# Side-chain replacements in a minibinder against a bacterial DUF2795 protein

The starting design was a 74-residue minibinder that laid three helices against a bacterial DUF2795 domain-containing protein.

Target sequence: MQNQAGAIAHLKTHQTYPATKVELVAACNNLSDFSDEDKKSFSEKLPEGSYNSAEDVMKALGMQEQPAQPQQPS

Starting binder: SSREEREQVAAAVAVLRQLSIRELRRFMRELRRQIRQMERQGLAGMSPAGRMRYRIKRRLLRAARRILREKERQ

The binder's first helix sat against target Val22, Val25 and Ala26. Its second ran past target Pro18, Thr20, Val22 and the loop from Glu48 to Ser50. Its third reached target Thr16 and formed a salt bridge from binder Lys57 to target Glu23.

All structures and binding effects described here came from prediction, with no laboratory measurement. Each design was built on the best one so far, the incumbent, and compared with it.

## The first two helices

Binder Leu16, in the first helix, rested against target Val22 and was changed to Tyr. With this replacement, predicted binding went down sharply. No reliable pose emerged, perhaps because a rigid ring with a polar tip fitted poorly beside that small hydrophobic side chain.

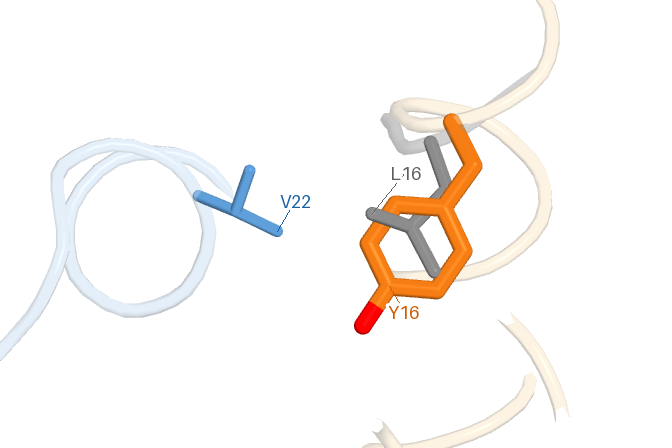
Leu16 to Tyr, laid onto the earlier pose beside target Val22, with the old side chain gray, the new one orange and target residues blue. These views use one predicted model apiece and draw its polar contacts as dashes; the description keeps to bonds found in a majority of the models.

Next came Arg26 to Ser in the second helix, where the arginine lay against target Glu48. For predicted binding, this was inconsequential, and the incumbent stayed. Serine only grazed Glu48, suggesting that the arginine had contributed little despite its complementary charge.

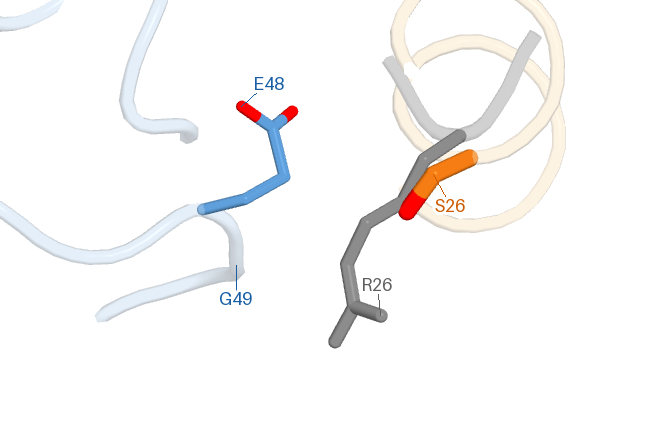
Arg26 to Ser, with target Glu48 and Gly49.

Binder Phe27, which covered target Thr20 and Val22, became Leu. One would expect this variant to bind more weakly than the incumbent. Its placement was uncertain, and leucine may have lacked the broad face needed to span both residues.

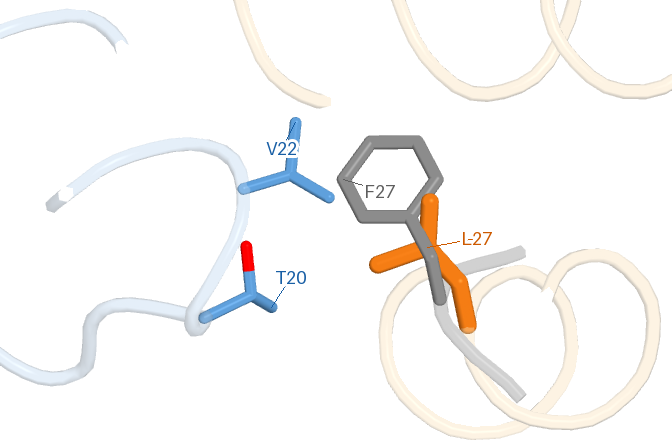
Phe27 to Leu, with target Thr20 and Val22.

## The contacts around target Thr16

One design combined Ala11 to Val, against target Ala26, with Arg53 to Glu, against target Thr16. Under this pair, predicted affinity went down, and no dependable pose was found. Extra bulk at binder position 11 or a charge reversal near target Glu23 could have been responsible, but the effects could not be separated.

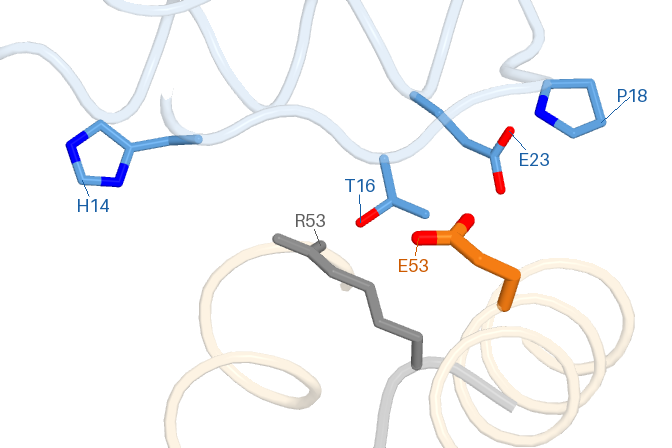
Arg53 to Glu, with target His14, Thr16, Pro18 and Glu23.

Another paired Arg26 to Ser with Arg53 to Asn, replacing the arginines that touched target Glu48 and Thr16, respectively. The binder ended up binding better in the prediction, and this became the incumbent. Ser26 hardly reached Glu48, while Asn53 kept the Thr16 contact. Since Ser26 alone had made no difference, the gain probably came from Asn53, whose short, neutral amide may have suited that loop.

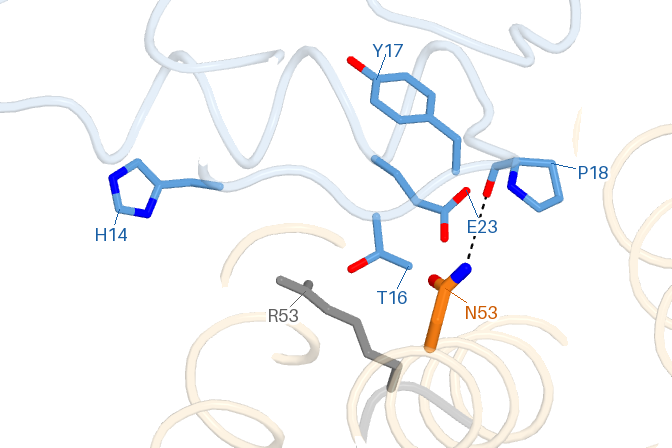
Arg53 to Asn, with target His14, Thr16, Tyr17, Pro18 and Glu23.

## The face over target Val22 and Glu23

Binder Phe27, still against target Thr20 and Val22, was changed to Tyr. For this variant, binding probably deteriorated. Both contacts survived, so they did not explain the loss, though the added hydroxyl may have been costly to bury.

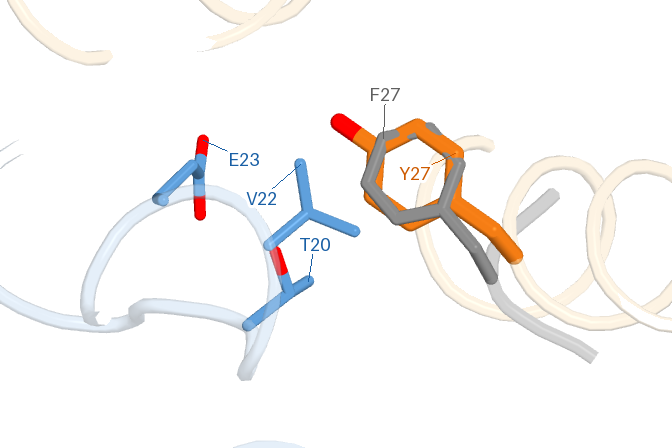
Phe27 to Tyr, with target Thr20, Val22 and Glu23.

Binder Val15, which had sat against target Val22, Val25 and Ala26 in the starting design, became Phe. With that change, predicted binding fell steeply. The complex had no trustworthy pose, and a plausible reading was that the ring could not fit where valine had nestled against the target helix.

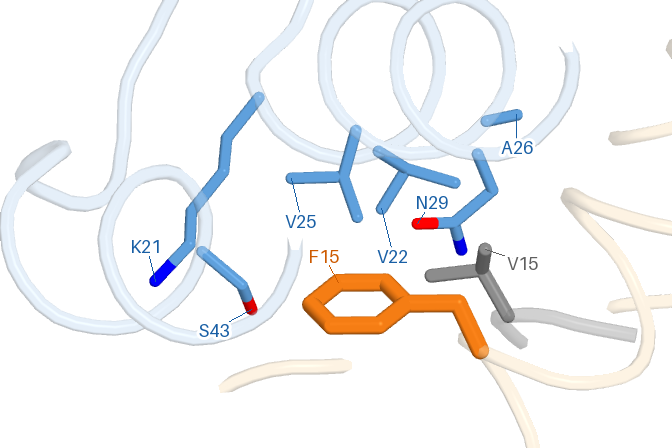
Val15 to Phe, with target residues including Val22, Val25, Ala26 and Asn29.

In the third helix, Leu60 leaned on target Glu23 and was replaced with His. For modelled binding, this was harmful. Histidine made only glancing contact, so it probably covered the glutamate's hydrocarbon stem less well.

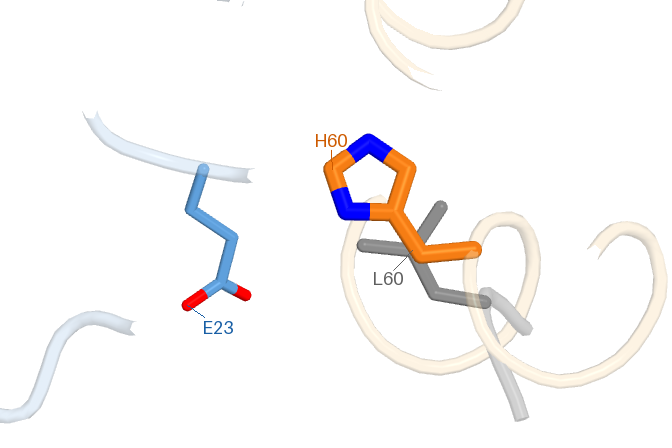
Leu60 to His, with target Glu23.

Asn53 to Asp and Leu60 to Pro were then made together, at the contacts with target Thr16 and Glu23, respectively. One would expect this design to bind far more weakly than the incumbent. No convincing pose came out. Proline could have disrupted the third helix, and aspartate added negative charge near target Glu23, but neither was tested alone.

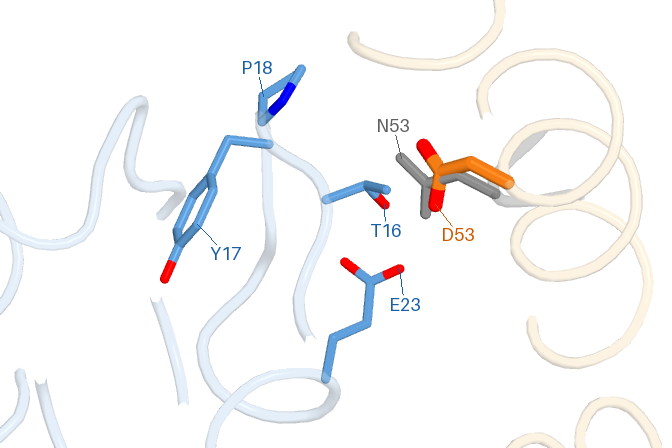
Asn53 to Asp, with target Thr16, Tyr17, Pro18 and Glu23.

Binder Leu31, in the second helix, only brushed target Thr20 and Glu23 and was changed to Phe. Under this replacement, computed affinity went down. The ring packed against both residues, but binder Glu30 lost its contact with target Gly49. The added bulk may have nudged the helix away from that loop.

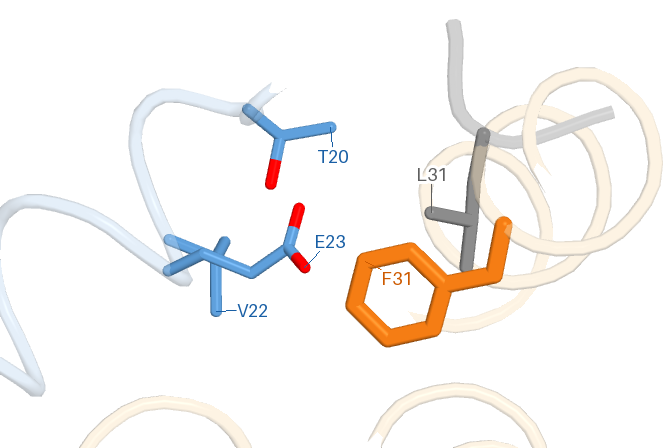
Leu31 to Phe, with target Thr20, Val22 and Glu23.

## The first helix and the loop after it

Ala11 to Gly was combined with Leu16 to His. In the incumbent, the alanine lightly touched target Ala26 and Asn30, and the leucine lay on target Val22. The binder ended up with much worse predicted binding and no reliable pose. Glycine may have loosened the helix, or the polar ring may have suited Val22 poorly.

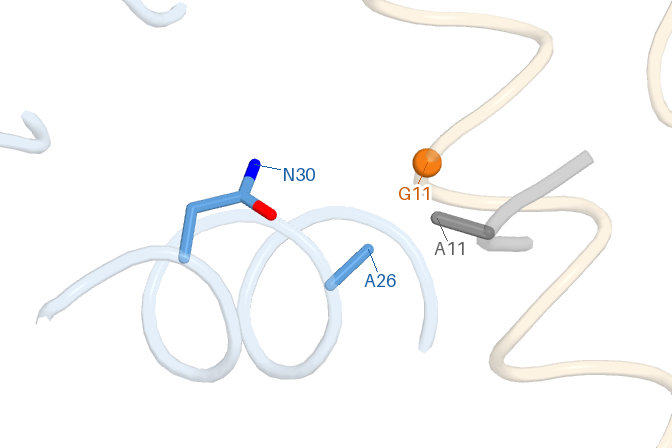
Ala11 to Gly, with target Ala26 and Asn30.

The next design carried Leu16 to Arg and Leu19 to Ile. Both leucines faced target Val22, although Leu19, in the binder's loop, scarcely reached it. For this variant, binding probably deteriorated severely, and its placement was unresolved. A charge beside a hydrophobic residue was one possible cause, and altered branching in the loop was another.

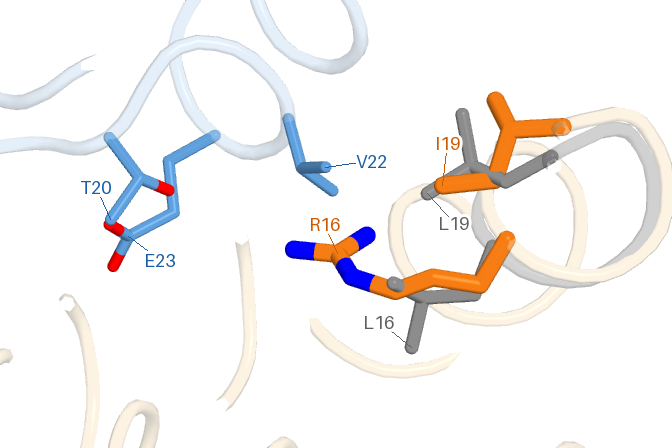
Leu16 to Arg and Leu19 to Ile, laid onto the earlier pose with target Thr20, Val22 and Glu23.

Binder Leu16, on target Val22, was then changed to Met alone. With methionine there, predicted binding went up, and the design became the incumbent. Met16 touched Val22 only lightly, while binder Gln34 regained the hydrogen bond to target Ser50 seen in the starting design. A flexible, uncharged chain may have let the helices settle in a way that leucine, the rings and arginine did not.

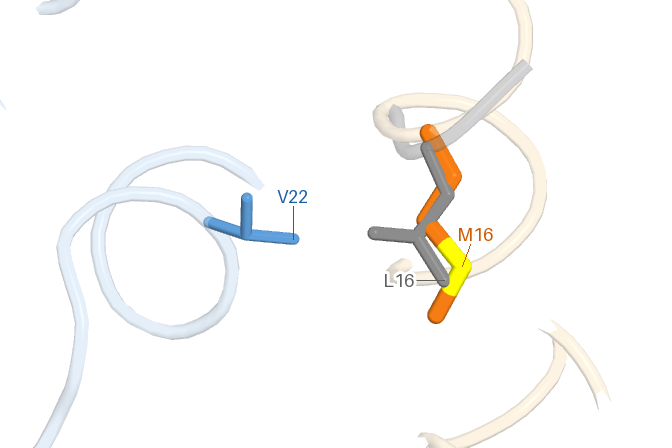
Leu16 to Met, with target Val22.

## The target's Ser50 loop and the neighbouring Val22 patch

Binder Glu30, by now hydrogen-bonded to target Ser50, became Trp. For predicted binding, this was very harmful. Tryptophan lay against target Gly49 and Ser50 without that bond, suggesting that bulk was a poor substitute for a polar partner there.

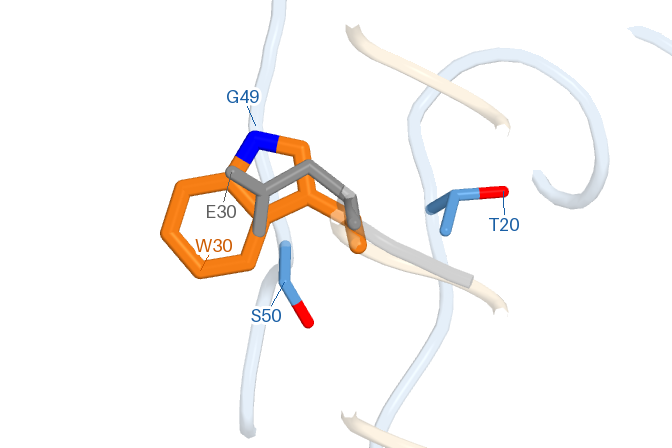
Glu30 to Trp, with target Thr20, Gly49 and Ser50.

Binder Phe27, spanning target Thr20 and Val22, was replaced with Ile. One would expect this variant to bind much more weakly than the incumbent. Isoleucine kept only the Val22 contact, although binder Met16 now packed against Val22 and binder Leu31 against Thr20. Together with the Leu and Tyr results, this pointed to a preference for a flat, wholly nonpolar ring.

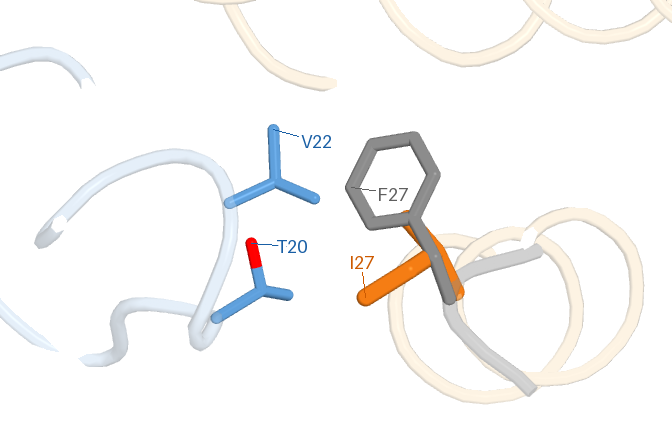
Phe27 to Ile, with target Thr20 and Val22.

Binder Leu19, at the fringe of target Val22, was changed to Phe. Under this replacement, modelled affinity dropped heavily. The ring packed against Val22 and binder Asn53 gained a hydrogen bond to target Thr16, but binder Gln34 traded its hydrogen bond to target Ser50 for simple contact. Filling this space may have shifted the binder unfavorably.

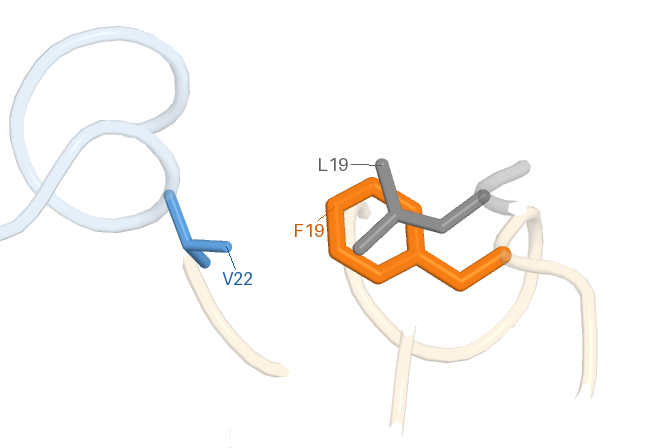
Leu19 to Phe, with target Val22.

Binder Gln34, which rested on target Pro18 and hydrogen-bonded to target Ser50, became Glu. The binder ended up with better predicted binding, and this became the incumbent. Glu34 kept both interactions and also packed against Ser50, while binder Glu30 lost its own bond to that serine. A carboxylate may have accepted the hydrogen bond more strongly, enough to offset the like charge of nearby target Glu23.

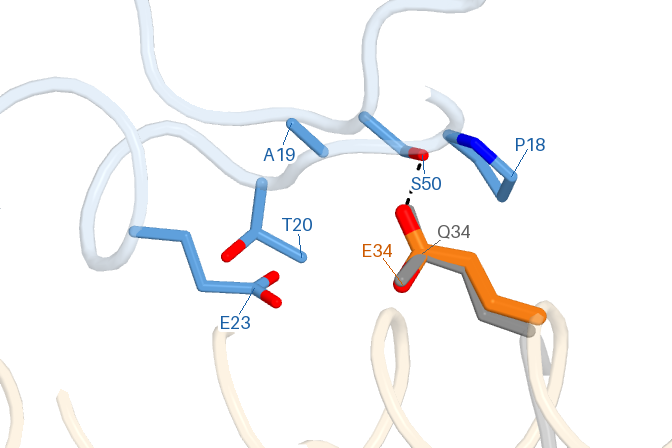
Gln34 to Glu, with target Pro18, Ala19, Thr20, Glu23 and Ser50.

## What this target wants from a binder

That last design was the best overall, carrying Leu16 to Met, Arg26 to Ser, Gln34 to Glu and Arg53 to Asn. It had a confidently modelled interface and was predicted to bind far better than the starting design.

Final binder: SSREEREQVAAAVAVMRQLSIRELRSFMRELRREIRQMERQGLAGMSPAGRMNYRIKRRLLRAARRILREKERQ

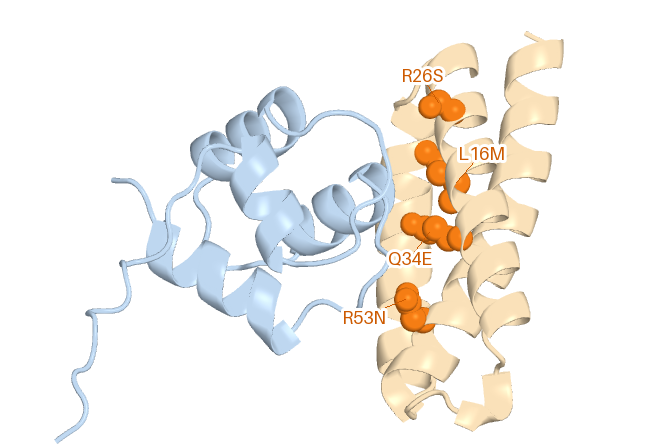
The final complex, with the target pale blue, the binder pale orange and the side chains that differ from the start as orange spheres.

The predictions favored a closely fitted hydrophobic centre: binder Phe27 across target Thr20 and Val22, compact Val15 against target Val22 and Ala26, and flexible Met16 alongside. Binder Ala11 also stayed against target Ala26, though it was never varied alone.

Around that centre, they favored Glu34 as the partner for target Ser50, Glu30 over tryptophan beside target Gly49, and Leu60 against target Glu23. Neutral Asn53 touched target Thr16 and hydrogen-bonded to the backbone of target Pro18. Binder Lys57 and Arg22 formed salt bridges with target Glu23 and Glu48, respectively, but neither was tested. Binder position 26 tolerated either arginine or serine.

The predictions argued against large rings at binder positions 15, 16, 19, 30 and 31, and against Leu, Ile or Tyr in place of Phe27. Both designs with an acid at position 53 also lost ground, although each carried a second replacement. Closer packing at one spot did not help predicted binding when it came with a lost interaction at the target's Gly49 or Ser50.